An antibody Fv against the UPF0102 protein D6832_07175

The target was D6832_07175, a UPF0102 protein from Alphaproteobacteria, and the sequence used may represent one domain of it. The site lay in its C-terminal half, spanning helical residues, neighbouring strands and the loop that ends the chain.

Target sequence: MPFDALPHWPSGPGTRLARRRRGRRSQLAGHAAEAEVARHYERRGARILARRWRGRAGEIDLIAEDGGRVVFVEVRLRRSHAEAAESIGPAKLARLTAAAEEYLGRAFGHSGVPARIDAALVDRLGRIRILPGILPA

Starting Fv: VH: QVQLQESGPGLVKPSETLSLTCSVSGGSTENIIWTWIRQPPGKGLEWVGYIYGDVLTGYNPSLKSRITISVAPSKNHFSLELTSMTAADTAVYYCARPLSEGERHYQYWGQGTLVTVSS VL: DIVMTQSPVSLPVTPGEPASISCNSSQSLLAGFGINYLDWYLQKPGQSPKLMIYLASNRAFGVPDRFSGSGSGTDFTLKISRVEAEDVGVYYCMQTAQNPMTFGPGTRVDIK

Folding the sequences together gives this model.
């Protein structure tokens, strides 16, 4: 049971506490998924450059160097890989791209560095599927 | 090394469903964008749609919900279903794939198969 | 949808001379990281299309260095420095920046 299955409290005054507990559990599951994805990239020979990097346009879940290319990784945890893939919309990709270009500008002085954006799809069993080079749209 | 081959009926009646299969051999098959493209006789190329690996599809909105693209678990073939065929769907149908995972520039194409919609 | 246009419609060429084909898109094809999502294909008579140039300026595997691509944003050019008889056919540009992916209408290159 890698990322879900925590108890849910009934409605009423406990609902505010239950919503806080669900929010906290979701953050912990998301952090665990990101850690597993980072290990997945490392096992394939990549080097992690940053985790949960924050820029003006948004947060980037993982940043890696792989084969001379900077790889920006969006981690999506859903019940299935297909559901995770469908959850990445154009607005999210646009914000991620802007944040990625900001990172490149700070780290390398320009945004012309070889780079790509990957989706790391995590299902409820913790199985990781990488979609390299996802496009905005 | 990589080879693609379309197969399916050359003639389809109006309102019926076209089913095409693309046989695939050679090359890496992980996270490939498997694509169908068509060309009406004497006309230009039209993108039909793709399936990225087995998890994400993109379909031409001009064909709306008439398209289903799928890929076999073994990745040795992928398919196009196009429902409610009309004369406007008469075309040579090509299957295509890129050289490498995640790419959308099609290095490899099948020979194409003509599909005619006629009563 | 991104509308692609090409000019000229037909281009008669003399072998050994240069040739140039233009492609224009209704929206910018320049996406993140300085990448232009524009490819060029050649379809010789009776054949499937063949990838010539990808991402505006990269020659595909096996494509001779007499072919080059350039441009950015909405305006792109395919050049052949010295046309050979085997270069005859219809050249299509294609955008892959957004769905639906769309092709230009084609430029027919023939020996005059």
């Amino acid at each position: 049971m890698p990322f879900d299955a925590l108890p849910h409290w009934p409605s009423g005054p406990g609902t505010r506490l239950a919503r806080r507990r669900r929010g906290r559990r979701s953050q912990l599951a998301g952090h665990a998924a990101e850690a597993e994805v980072a290990r997945h990239y490392e096992r394939r020979g990549a080097r992690i450059l940053a985790r949960r990097w924050r820029g003006r346009a948004g947060e980037i879940d993982l940043i890696a160097e792989d084969g001379g290319r900077v790889v920006f990784v969006e981690v999506r945890l859903r019940r299935s890989h297909a559901e995770a893939a469908e959850s990445i919309g154009p607005a999210k990709l646009a914000r991620l791209t802007a944040a990625a270009e900001e990172y490149l500008g700070r780290a390398f002085g320009h945004s012309g560095v070889p780079a790509r954006i990957d989706a790391a799809l995590v299902d409820r069993l913790g199985r990781i599927r990488i979609l390299p080079g996802i496009l905005p749209a | 090394q990589v080879q693609l081959q379309e197969s399916g009926p050359g003639l389809v009646k109006p309102s019926e469903t076209l089913s095409l299969t693309c046989s695939v051999s050679g090359g890496s098959t992980e996270n490939i964008i498997w694509t169908w493209i068509r060309q009406p006789p004497g006309k230009g190329l039209e993108w039909v749609g793709y399936i990225y690996g087995d998890v994400l599809t993109g379909y031409n909105p001009s064909l709306k919900s008439r398209i289903t693209i799928s890929v076999a678990p073994s990745k040795n073939h992928f398919s196009l279903e196009l429902t409610s065929m009309t004369a406007a769907d008469t075309a040579v149908y090509y299957c295509a794939r890129p050289l490498s995972e995640g790419e959308r520039h099609y290095q490899y194409w099948g020979q194409g198969t003509l599909v005619t919609v006629s009563s | 949808d991104i509308v692609m246009t090409q000019s000229p419609v037909s281009l008669p060429v003399t072998p050994g001379e240069p040739a140039s084909i233009s492609c224009n898109s209704s929206q910018s094809l320049l996406a993140g990281f300085g990448i232009n999502y524009l490819d060029w294909y050649l379809q010789k008579p009776g054949q499937s299309p063949k990838l010539m140039i990808y991402l505006a300026s990269n020659r595909a595997f096996g494509v001779p260095d007499r072919f080059s691509g350039s441009g950015s944003g909405t305006d792109f050019t395919l050049k052949i420095s010295r046309v050979e008889a085997e270069d005859v056919g219809v050249y299509y540009c294609m955008q892959t920046a957004q769905n639906p992916m769309t092709f230009g209408p084609g430029t027919r290159v023939d020996i005059k």

Numbering runs sequentially along each chain. Binder residues are marked VH or VL, and unmarked residues belong to the target. Every structure here was computed, and every outcome was inferred from those models rather than measured.

In the starting model, VH N31 hydrogen-bonded to R129 and the I130 backbone, and VH D54 formed a salt bridge with R129. VH Y52 lay against L131 and hydrogen-bonded to the P132 backbone, while VH V55 and VH L56 reached the helix carrying H81, A82 and A85. VH E101 touched P132, and VH R104 and VL Y37 met L135. VL F33 sat among F72, A100, E101, L104, A115, R116 and I117, with a backbone hydrogen bond to E101. Each mutant was built on the running best, initially this design, and compared with it.

The first mutant, VH Y52T with VL F33Y, ranked far lower. It could not be placed on the target with confidence, so its contacts are unknown. Threonine was probably too short to replace tyrosine against L131 and P132, and the new hydroxyl at VL 33 may have suited its largely nonpolar pocket poorly. Either mutation could have been responsible.

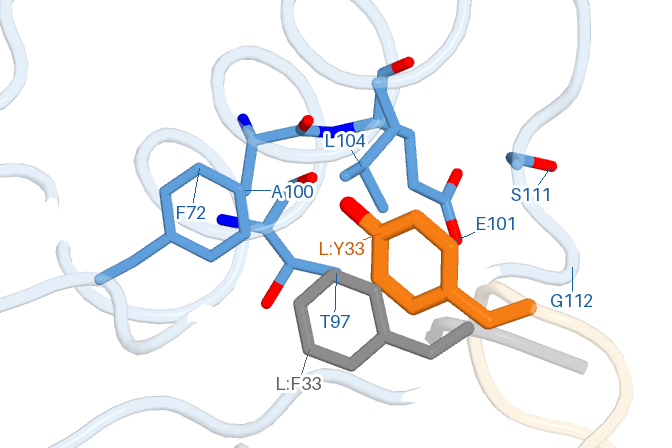
VL F33Y, overlaid on the earlier pose near F72, A100, E101 and L104, with the old side chain gray, the new one orange and target residues blue. Throughout, dashed lines are the polar contacts of just the one model drawn; only those that persist from model to model count as bonds in the text.

VH P98G with VH R104N was predicted to be strongly deleterious, and gave no reliable pose. VH P98 had made no steady contact, whereas VH R104 had rested on L135. Asparagine lacks arginine's reach and charge, and glycine may have loosened CDR-H3.

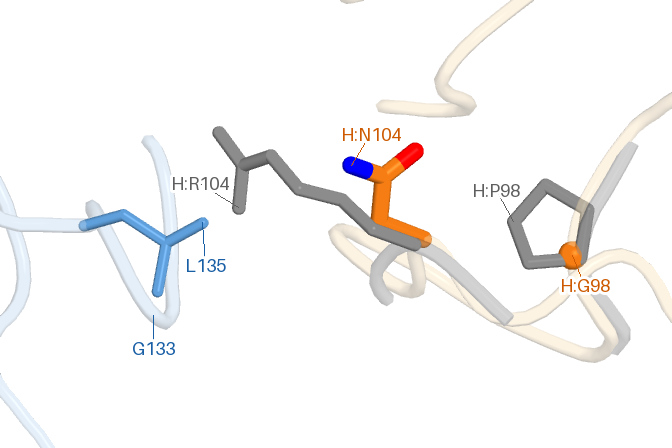
VH R104N and VH P98G, overlaid on the earlier pose beside G133 and L135.

Pairing VH H105Y with VL A31F was predicted to be beneficial. Alanine at VL 31 had no lasting contact, but phenylalanine reached L135 and P136, nonpolar partners well suited to a ring. VH 105 had no steady contact before or after, and VH R104 gained a hydrogen bond to the L135 backbone. The new packing is a plausible explanation, though it was not tested alone. Both mutations entered the running best.

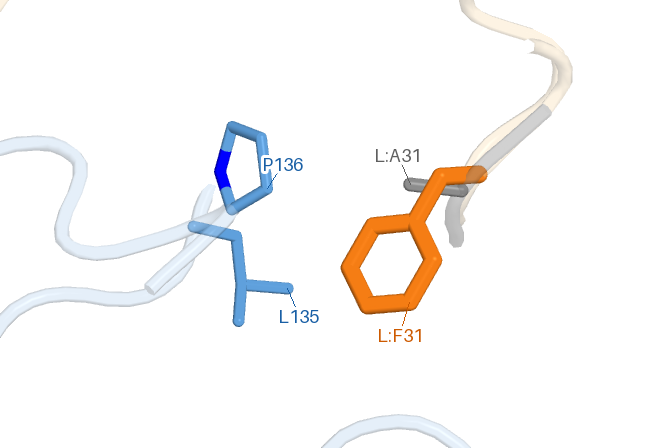
VL A31F beside L135 and P136.

The mutant carrying VH R104S and VL T96E ranked much lower, with no dependable pose. VH R104 had been hydrogen-bonding to the backbone of G133 and L135 and lying against P136, a span serine could hardly cover. VL T96 had only grazed P136, and glutamate may have brought an unpaired charge to that nonpolar spot.

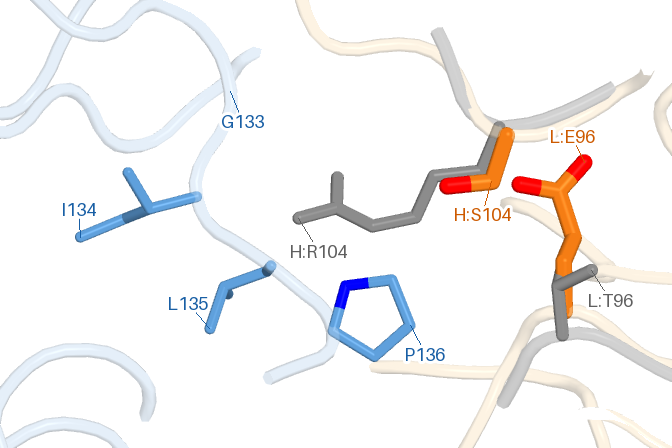
VH R104S and VL T96E, overlaid on the earlier pose along G133, I134, L135 and P136.

VH D54N with VL F31V was predicted to be neutral. The salt bridge from VH 54 to R129 became a hydrogen bond, and valine gave up L135 and P136, only brushing T97. VL Y37 shifted from P136 to L135, VL N99 picked up A137, and VH R104 lost its bond to G133. The new contacts may have offset the losses; in this combination, neither the acid nor the ring was indispensable. The running best was unchanged.

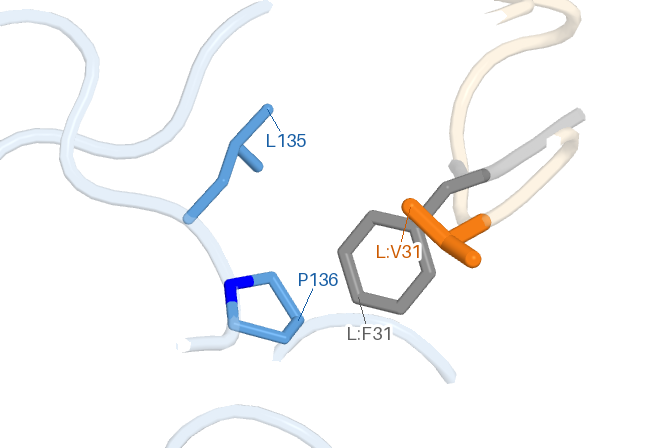
VL F31V near L135 and P136.

VH G53F with VH D54S ranked far below the running best, and no trustworthy pose emerged. VH G53 had just touched R129, so a bulky ring there may have crowded the interface or distorted CDR-H2. Serine also removed the salt bridge and, being shorter than asparagine, may have been unable to keep even a hydrogen bond to R129.

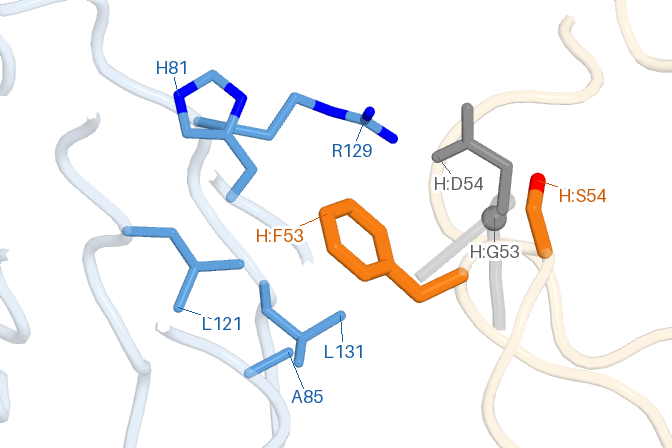
VH G53F and VH D54S near H81, A85, L121, R129 and L131.

Combining VH P98G with VH E103R ranked higher. VH 98 still made no steady contact, and VH 103, previously also without one, now put a positive charge near R69, which is ordinarily unfavourable. However, VH E101 gained salt bridges to R69 and R116, perhaps because the loop had rearranged. VH R104 settled against L135 but lost its backbone bonds to G133 and L135, and VH N31 lost its bond to I130. Both mutations were carried forward. That VH P98G was tolerated here points to VH R104N as the likelier cause of the earlier drop, although the backgrounds differed.

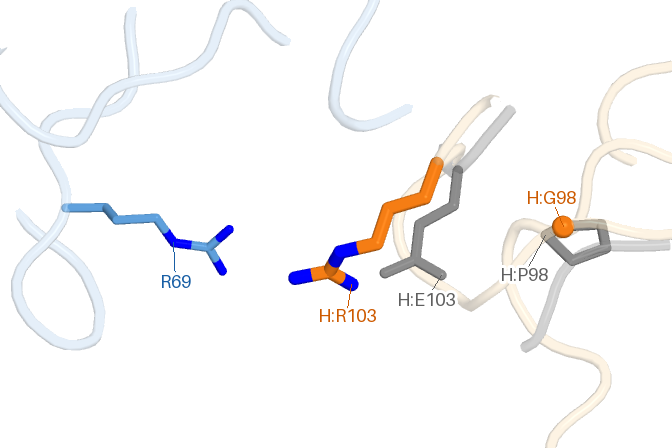
VH E103R and VH P98G, shown with R69.

VH Y52G with VH R103I was predicted to be highly deleterious, leaving the pose uncertain. Isoleucine removed the like charge near R69, but glycine removed the side chain that had met L131 and P132. As with threonine, the missing tyrosine is a reasonable suspect, though again it did not change alone.

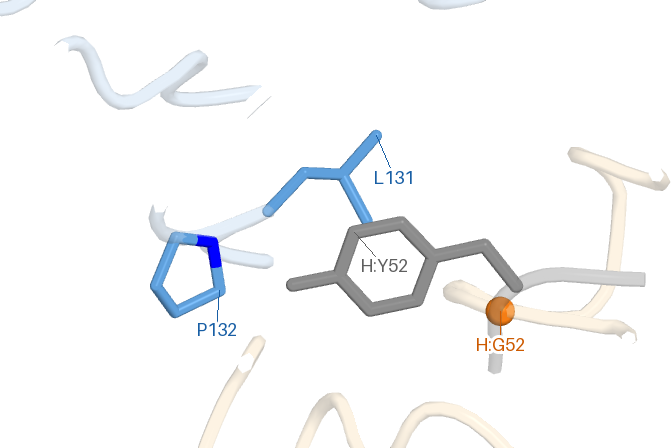
VH Y52G beside L131 and P132.

The pair VH R103W and VL G34R ranked far lower. Tryptophan made only glancing contact with R69, while VL 34 went from skimming S111 to resting on G112. These contacts do not explain so large a drop. Losing glycine may have strained CDR-L1 right beside VL F33.

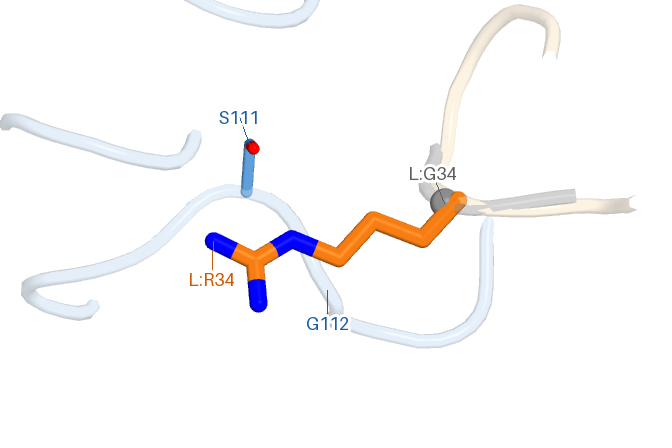
VL G34R near S111 and G112.

For VL F33T with VL Q98F, the prediction was strongly deleterious. Threonine kept only A115 from the phenylalanine's pocket, and the backbone bond to E101 disappeared. VL 98 lost its faint contact with A137, and VL Y37 came off L135. The emptied pocket is the most likely cause. Together with the tyrosine mutant, this suggests that the pocket preferred a large, wholly nonpolar side chain.

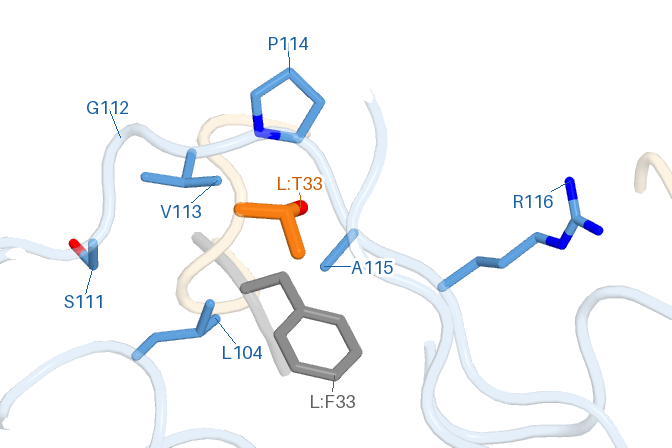
VL F33T near L104, A115, R116 and the stretch from S111 to P114.

VH T29K with VH G58K ranked above the running best. Neither position made steady contact with the target, before or after. Instead, VH Y50 gained packing on A137 and a hydrogen bond to its backbone, and VH R104 recovered its bond to G133. The effect seems to have been indirect, and the contacts do not show how the lysines produced it. Both were kept.

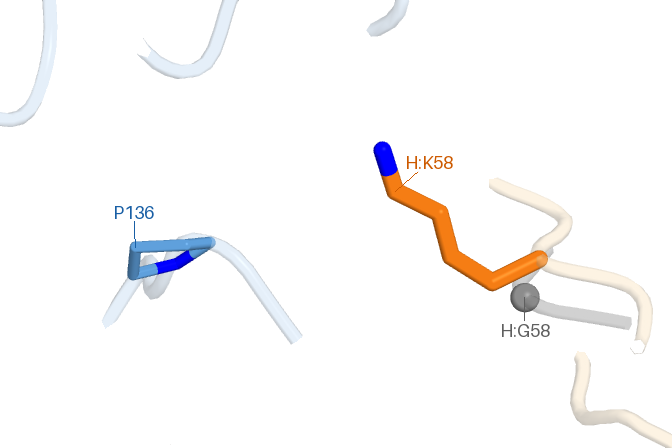
VH G58K, shown with P136.

VH V55D with VL F31W ranked much lower. Aspartate traded valine's contact with L131 for H81, L121 and a salt bridge to R129. Tryptophan retained L135 and P136 but lost L93 and T97, which the phenylalanine had reached by then. The new salt bridge may not have repaid the cost of placing a charge among nonpolar residues, or the larger ring may have fitted poorly.

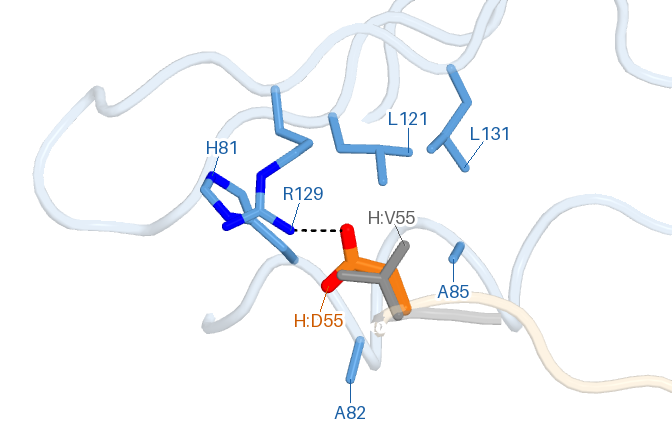
VH V55D among H81, A82, A85, L121, R129 and L131.

VH L56F with VH G102N was predicted to be markedly deleterious. Phenylalanine met A85 and L131 just as leucine had. VH 102, formerly barely in reach of P132 and G133, now lay against P132 and hydrogen-bonded to its backbone. VH Y52 gained packing on P132, VH G53 made a backbone bond to R129, and VH V55 moved from L131 to A82. But VH E101 lost its salt bridges to R69 and R116, which may have outweighed the added contacts.

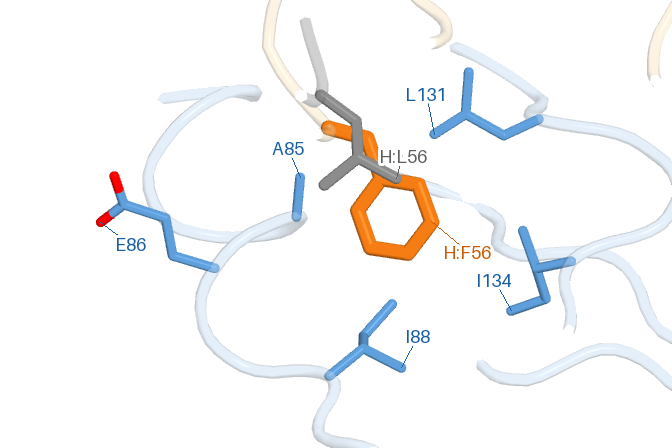
VH L56F near A85, E86, I88, L131 and I134.

The mutant with VH E101F and VH R104L ranked far lower. Phenylalanine could not pair with R69 or R116 and only skimmed P132 and G133. Leucine kept the packing on L135 but could not replace arginine's hydrogen bonds to the G133 and A137 backbone. VH Y50 also let go of A137 and VL F31 of L93, while VL Y37 gained P136. Nonpolar bulk apparently could not substitute for these polar contacts.

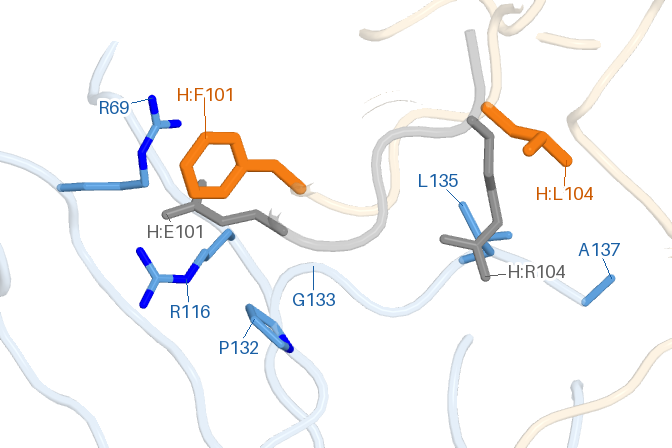
VH E101F and VH R104L near R69, R116, P132, G133, L135 and A137.

The overall best design carried VH T29K, G58K, P98G, E103R and H105Y, together with VL A31F. It ranked far higher than the start, and its predicted interface was confident.

Final Fv: VH: QVQLQESGPGLVKPSETLSLTCSVSGGSKENIIWTWIRQPPGKGLEWVGYIYGDVLTKYNPSLKSRITISVAPSKNHFSLELTSMTAADTAVYYCARGLSEGRRYYQYWGQGTLVTVSS VL: DIVMTQSPVSLPVTPGEPASISCNSSQSLLFGFGINYLDWYLQKPGQSPKLMIYLASNRAFGVPDRFSGSGSGTDFTLKISRVEAEDVGVYYCMQTAQNPMTFGPGTRVDIK

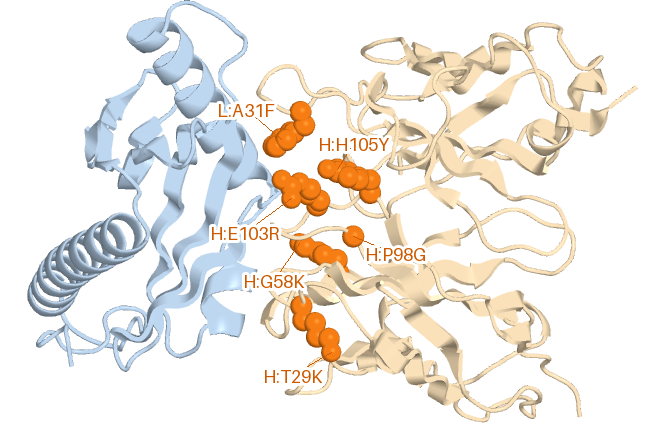
The whole final complex, with the target pale blue, the binder pale orange and side chains that differ from the start as orange spheres.

Because mutations always came in pairs, the preferences at single positions remain inferences. The predictions favored phenylalanine at VL 33, filling the pocket around F72, L104 and I117, and tyrosine at VH 52, with nonpolar residues at VH 55 and VH 56, against L131. They favored glutamate at VH 101 for R69 and R116, and aspartate at VH 54 for R129, though asparagine was tolerated there. The target's tail suited arginine at VH 104 and tyrosine at VH 50 for backbone hydrogen bonds, with packing from VL Y37 and VL F31, the latter replaceable by valine in one mutant.

The predictions argued against shrinking VL F33 or VH Y52, adding a hydroxyl at VL 33, replacing VH R104, placing an acid at VH 55, or enlarging the glycines at VH 53, VH 102 and VL 34. Like charges between VH R103 and R69, and between VH K75 and R129, were tolerated. Overall, the models favored a binder that filled the nonpolar pocket, met the target's arginines with acids and held the backbone of its C-terminal tail.